Biochemist: An arginine on one strand of this target, a cupin domain-containing protein, hydrogen-bonds to the backbone of a nanobody's CDR3 loop.

The target sequence is MEIVKKEHFFDGAGHVIFKHLLTNEQLNEKCRVYAEVTLEPGCEIGYHVHHGDAETFYILSGEGEFNDNGTVRIIKKGDVTYTPSNVGHSLINKGSANLVLMALIIYD

The starting nanobody is QLQLVESGGGLVQAGGSLRLSCTASGSGYTMGWFRQGPGKEREFVAVISVSGGSKYYVDSVKGRFTISRDNAKNTLYLQMNSLKSEDTAVYYCAAYEPREYQFPYWGKGTRVTVSS

This is the structural model for those sequences.
Amino acid sequence: MEIVKKEHFFDGAGHVIFKHLLTNEQLNEKCRVYAEVTLEPGCEIGYHVHHGDAETFYILSGEGEFNDNGTVRIIKKGDVTYTPSNVGHSLINKGSANLVLMALIIYD
Amino acid sequence: QLQLVESGGGLVQAGGSLRLSCTASGSGYTMGWFRQGPGKEREFVAVISVSGGSKYYVDSVKGRFTISRDNAKNTLYLQMNSLKSEDTAVYYCAAYEPREYQFPYWGKGTRVTVSS
Repeated sequence: MEIVKKEHFFDGAGHVIFKHLLTNEQLNEKCRVYAEVTLEPGCEIGYHVHHGDAETFYILSGEGEFNDNGTVRIIKKGDVTYTPSNVGHSLINKGSANLVLMALIIYD
Repeated sequence: QLQLVESGGGLVQAGGSLRLSCTASGSGYTMGWFRQGPGKEREFVAVISVSGGSKYYVDSVKGRFTISRDNAKNTLYLQMNSLKSEDTAVYYCAAYEPREYQFPYWGKGTRVTVSS
């Protein structure tokens, strides 16, 4: 497992902590990302658009404000998001507890 | 620090063809092309996986542009056929490691002008 911290991810507030569960060789171009992601309070995955892949978040704990192609909603434990290619999204933790999720990016 | 150097831009007549190249200083990257036309935001054109087995194009270039790579030379290509005046732009090579979300590495761009 590799743990990576990204500051101002997609011009977002704070930082994002990625725990990459698989190596690039293990992913084998079958998917692009499989990671546990932590957003500490105030931290954000900034708005971005997917090109040739799609992303799912599965929320493990905490809650966040999810921007789904311009429509904002709250997501929390047990919720699943799906963002297809050519669609943008963002996620911010405006709460007081860590927001923890699984991220999966699948190629088209 | 990955270095990306584009080449092959120039002036071409509408309906013509042009081949862009981008040489990378390292291997193991997903690579792609973006372009920025006059007065426009930079837009996605095409992306190719590390092995070259997966390719994806913006709809406006499908069937006219072909992305490819030669991993022995760390070189990315964009074959542009049936060029239109709206393809006029600065074309940028971009790269990321597959688990990265962003394209953190960019070339300086190569200019393509399509004349009618």

Numbering is sequential along each chain, with no antibody scheme. How are variants compared?

Structural biologist: Each faces the incumbent, the best design so far. The structures, and every verdict on whether a swap strengthens, weakens or maintains binding, are computed rather than measured.

Biochemist: Take the nanobody's Y101A. The tyrosine lies against target F9, F10, F18, V33 and I105, and hydrogen-bonds to E55 and, through its backbone, to that arginine, R32.

Structural biologist: Predicted affinity decreases. No reliable pose emerges, probably because alanine leaves that hydrophobic pocket empty.

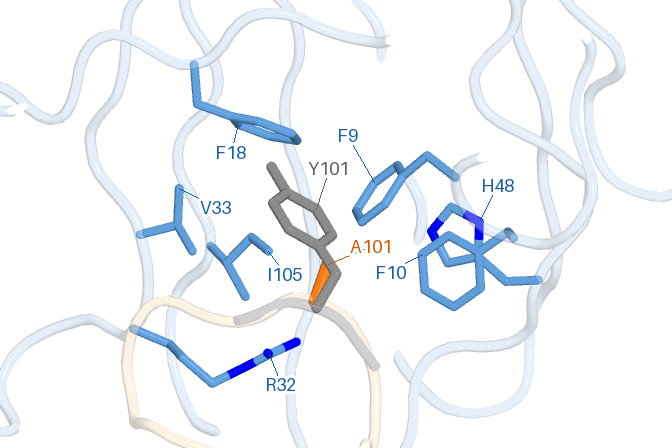
Y101A near target F9, F10, F18 and I105, with the old side chain gray, the new one orange and target residues blue. Each close-up shows one of several predicted models, with close polar atoms joined by dashes; the text counts only contacts that most of the models share.

Biochemist: What about Q102Y? The glutamine rests on target F10.

Structural biologist: It ranks about the same, so glutamine stays. Tyrosine also meets F10, while binder Y101 loses its backbone bond to target R32.

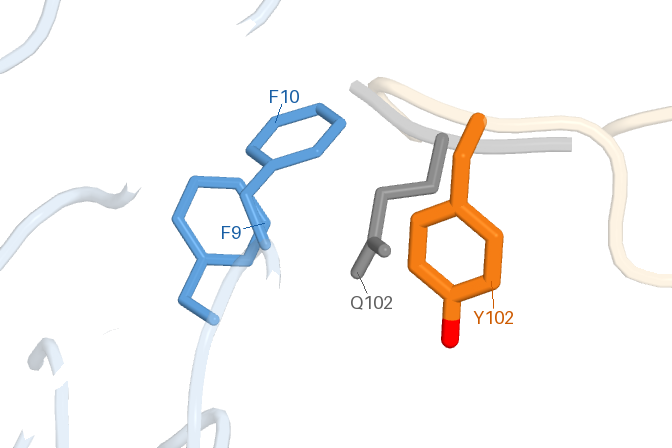
Q102Y beside target F9 and F10.

Biochemist: E100A replaces a glutamate with a salt bridge to target K6 and a backbone hydrogen bond to R32.

Structural biologist: That variant ranks worse and cannot be placed with confidence. Losing the charge pair may be responsible.

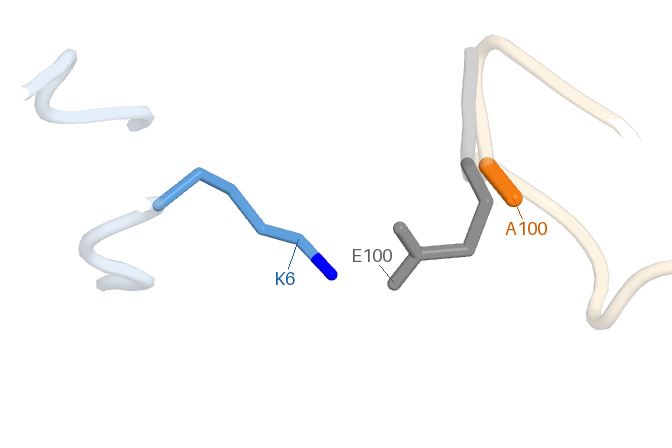
E100A with target K6.

Biochemist: Binder R99 forms a salt bridge with target E2, lies against H20, N24 and L27, and hydrogen-bonds to the L22 backbone. What does R99W do?

Structural biologist: It decreases predicted affinity, leaving the pose uncertain. A bulky, neutral ring presumably cannot replace arginine's polar contacts.

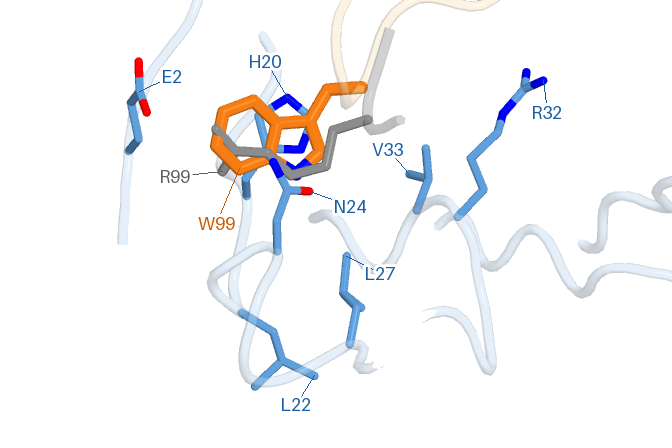
R99W among target E2, H20, N24 and L27.

Biochemist: And R99K, at the same spot facing target E2?

Structural biologist: Lysine ranks worse, with no dependable pose. Positive charge alone seems insufficient; arginine's reach and flat, hydrogen-bonding tip may matter.

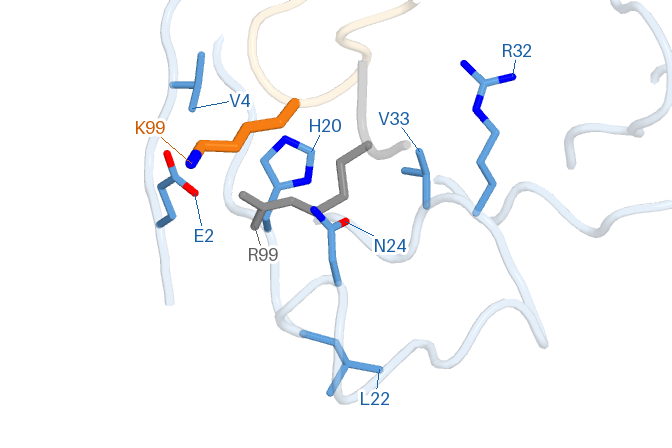
R99K laid onto the earlier design's pose, near target E2, H20 and N24.

Biochemist: R99G removes that side chain altogether.

Structural biologist: Predicted affinity decreases, and the placement is unclear. Glycine offers neither charge nor packing, which likely explains it.

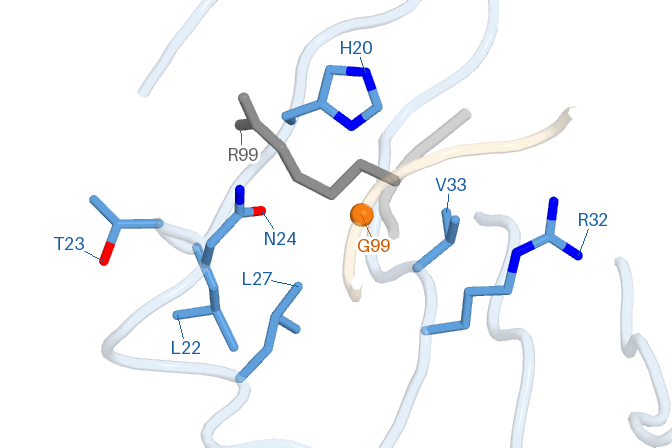
R99G near target H20, L22, N24 and L27.

Biochemist: Binder Y96 leans on target R32. How does Y96L fare?

Structural biologist: The ranking is essentially unchanged, and tyrosine stays. Leucine only grazes R32, and binder Y101 loses its backbone bond there, so the contacts don't explain the tie.

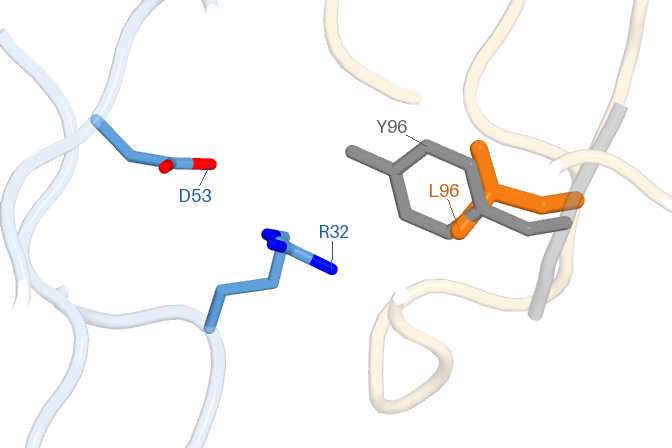
Y96L beside target R32 and D53.

Biochemist: S49T changes a serine that hydrogen-bonds to target E29.

Structural biologist: Predicted affinity increases, making this the incumbent. Threonine keeps the bond and also touches target Y107, plausibly by setting its extra methyl against the ring.

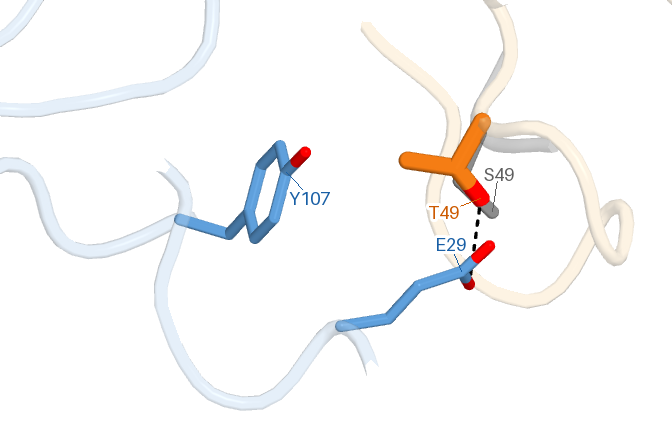
S49T with target E29 and Y107.

Biochemist: With T49 in place, what of P98L? The proline contacts target N24, and its backbone bonds to R32.

Structural biologist: It ranks worse. Leucine reaches target N24, L27, R32 and Y107, and binder R99 gains a backbone-to-backbone bond with R32. But R99 loses target L22 and N24, and binder T49 its bond to target E29. In this setting, the losses may outweigh the packing.

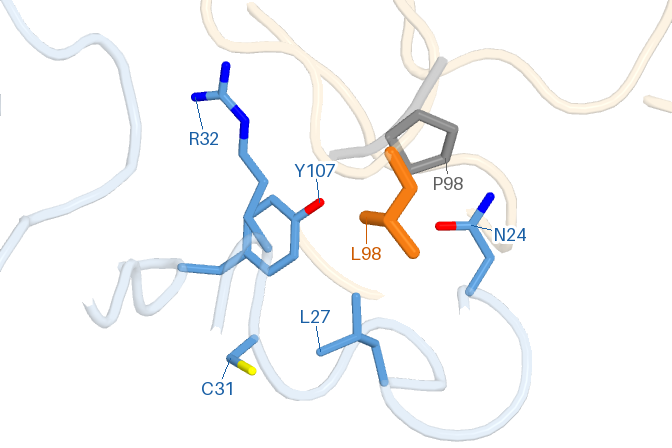
P98L among target N24, L27, R32 and Y107.

Biochemist: Y96F takes the hydroxyl off the ring lying on target R32.

Structural biologist: Predicted affinity decreases, with no trustworthy pose. Since leucine also lacks a hydroxyl and was tolerated earlier, the cause is unclear.

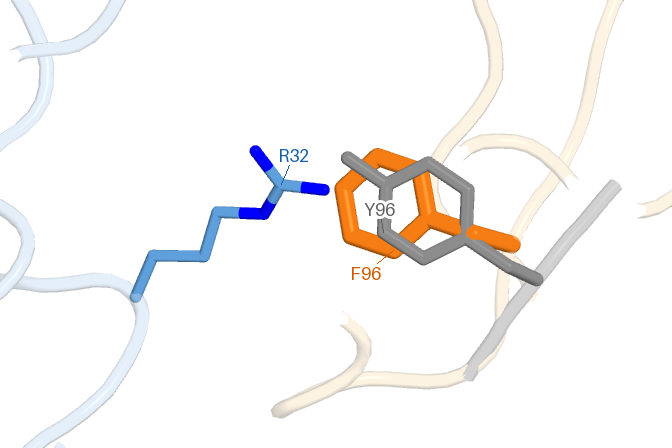
Y96F beside target R32.

Biochemist: Binder Y56 sits against target H51 and G52 and now hydrogen-bonds to S85 and N86. What happens with Y56W?

Structural biologist: The variant ranks worse. Tryptophan contacts target G52, Y107 and D108 without those bonds, suggesting that this polar patch suits tyrosine's hydroxyl.

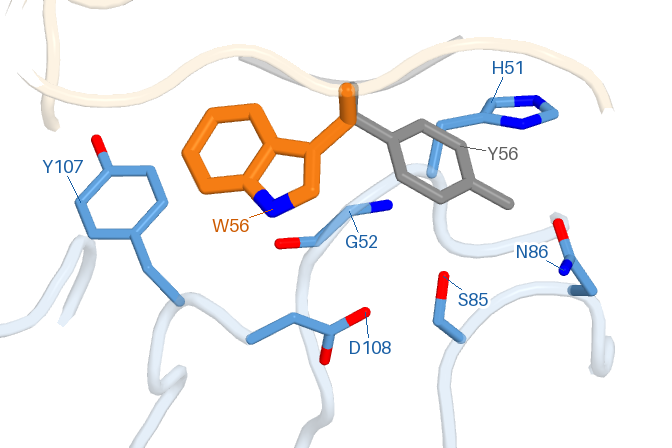
Y56W near target H51, G52, S85, N86 and Y107.

Biochemist: Q102G deletes the side chain resting on target F10.

Structural biologist: It ranks better and joins T49 in the incumbent. The backbones of binder G102 and R99 now bond to target R32, while that of binder P98 lets go. Binder F34 replaces Y56 against target H51, and R99 stops packing against target N24. Glycine's flexibility may let the loop resettle around R32.

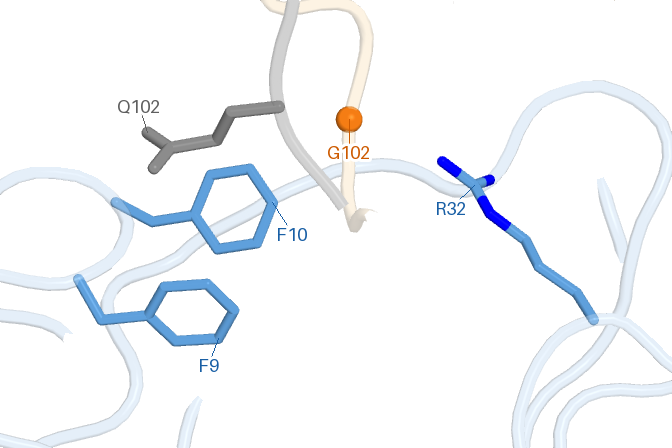
Q102G with target F9, F10 and R32.

Biochemist: How does R99G do on this background? The arginine still engages target E2, H20, L22 and L27, and hydrogen-bonds to N24 and the R32 backbone.

Structural biologist: Predicted affinity decreases. Glycine merely brushes target H20, N24, R32 and V33. Binder Y56 regains target H51, and the binder's P98 backbone bonds to target N24, apparently too little compensation.

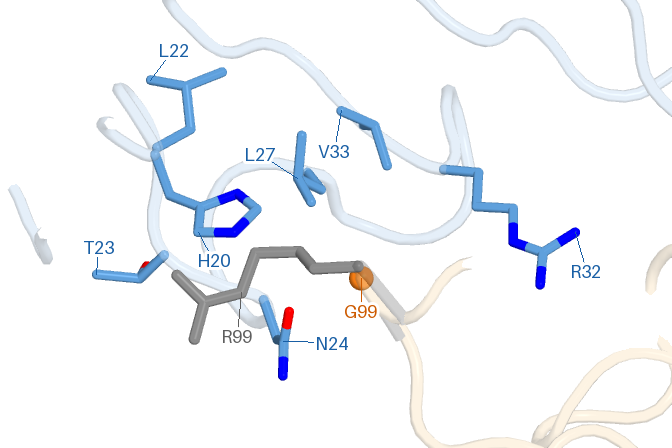
R99G near target H20, N24, R32 and V33.

Biochemist: And R99D, reversing the charge that faces target E2?

Structural biologist: That ranks far worse, and no convincing pose appears. The short, negative aspartate probably turns attraction to E2 into repulsion.

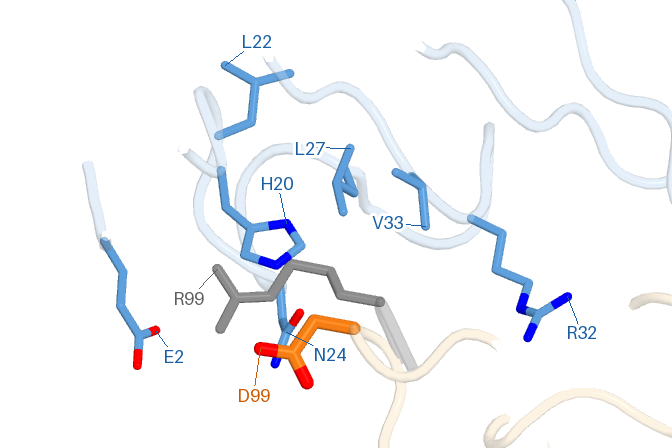
R99D near target E2, H20 and L27.

Biochemist: Binder P98 now touches only target N24. What does P98L do here?

Structural biologist: Predicted affinity increases greatly, and leucine enters the incumbent. It nestles against target N24, L27, E29 and Y107. Binder Y96 gains a hydrogen bond to Y107, though binder R99 loses its bond to target L22. Only G102 distinguishes this from the earlier P98L variant, so the benefit depends on it, perhaps because a more flexible loop can seat the leucine.

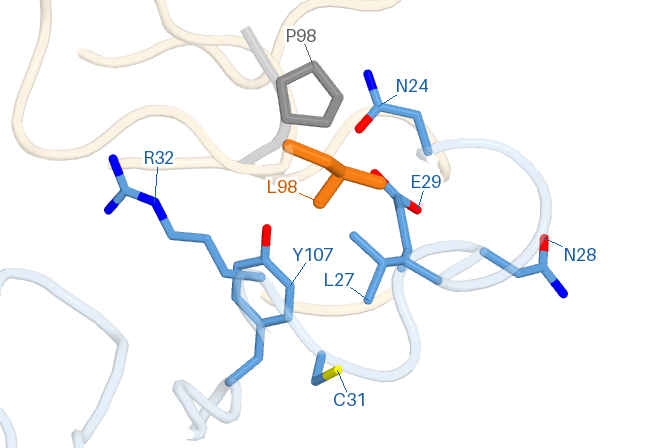
P98L among target N24, L27, E29 and Y107.

Biochemist: Consider Y96F now that the tyrosine both lies on target R32 and bonds to Y107.

Structural biologist: It ranks worse. Phenylalanine keeps the R32 contact but cannot make the hydrogen bond, a likely cost here, although that would not explain its earlier result.

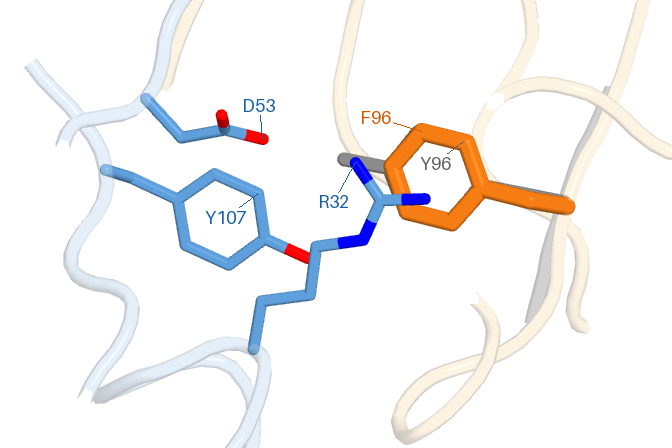
Y96F with target R32, D53 and Y107.

Biochemist: R99L puts a hydrophobic residue where arginine pairs with target E2, touches H20 and L27, and bonds to N24 and R32.

Structural biologist: Predicted affinity decreases sharply. Leucine contacts H20, N24 and L27 and keeps the R32 backbone bond, but has no salt bridge. Binder T49 regains its bond to target E29, while binder Y96 loses target Y107 and binder L98 loses target L27 and E29. Packing alone appears inadequate here.

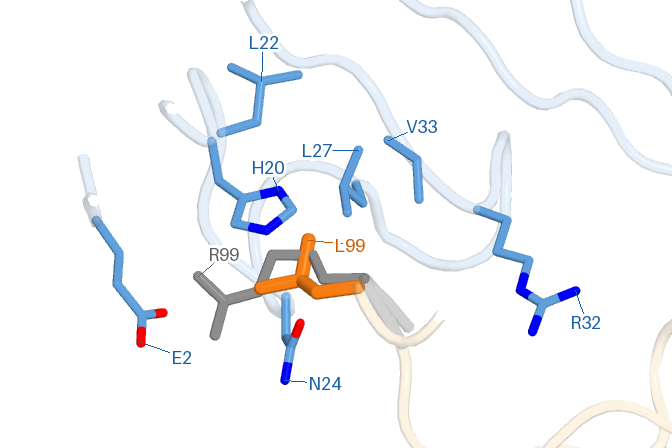
R99L among target E2, H20, N24 and L27.

Biochemist: And L98H, where leucine meets target N24, L27, E29 and Y107?

Structural biologist: Histidine ranks far worse, retaining only N24 and L27. Binder T49 and R99 recover bonds to target E29 and L22, but the bonds from binder Y96 to target Y107 and from R99 to target R32 disappear. A flat, polar ring probably fits this niche poorly.

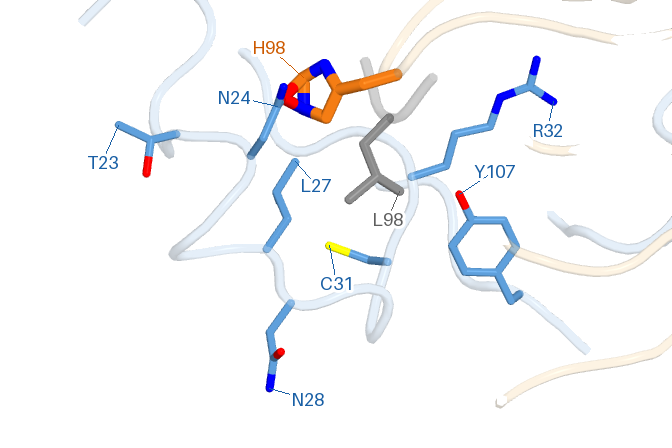
L98H near target N24, L27, R32 and Y107.

Biochemist: Which design is best overall?

Structural biologist: The one carrying S49T, P98L and Q102G. It ranks far better than the start, with a confidently predicted interface.

Its sequence is QLQLVESGGGLVQAGGSLRLSCTASGSGYTMGWFRQGPGKEREFVAVITVSGGSKYYVDSVKGRFTISRDNAKNTLYLQMNSLKSEDTAVYYCAAYELREYGFPYWGKGTRVTVSS

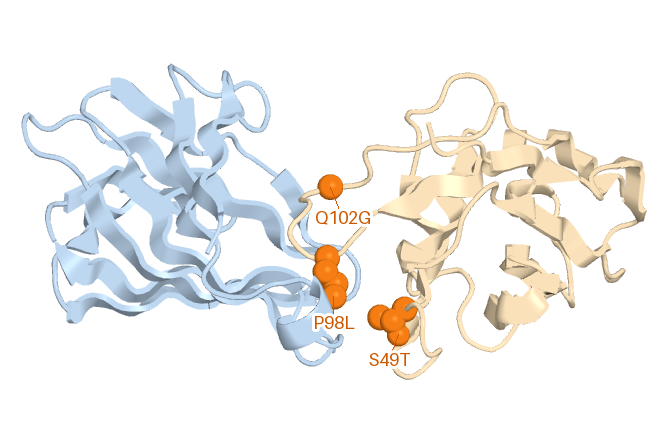
The whole final complex, with the target pale blue, the binder pale orange and side chains differing from the start as orange spheres.

Biochemist: So what does this target want from a binder?

Structural biologist: The predictions favor arginine at binder position 99, pairing with target E2, and tyrosine at 101, filling the target's phenylalanine-rich pocket. They favor glycine at 102, with the loop backbone bonding to target R32, and leucine at 98 once that glycine is present. Binder T49, Y96 and L98 gather around target Y107, while binder Y56 bonds to target S85 and N86. Glutamate beats alanine at 100, although its salt bridge is absent from the final model.

They disfavor every replacement tried at 99, even lysine, and especially aspartate or leucine. Also disfavored are alanine at 101, histidine at 98, phenylalanine at 96 and tryptophan at 56. As position 98 shows, a swap's predicted value can reverse when its loop changes.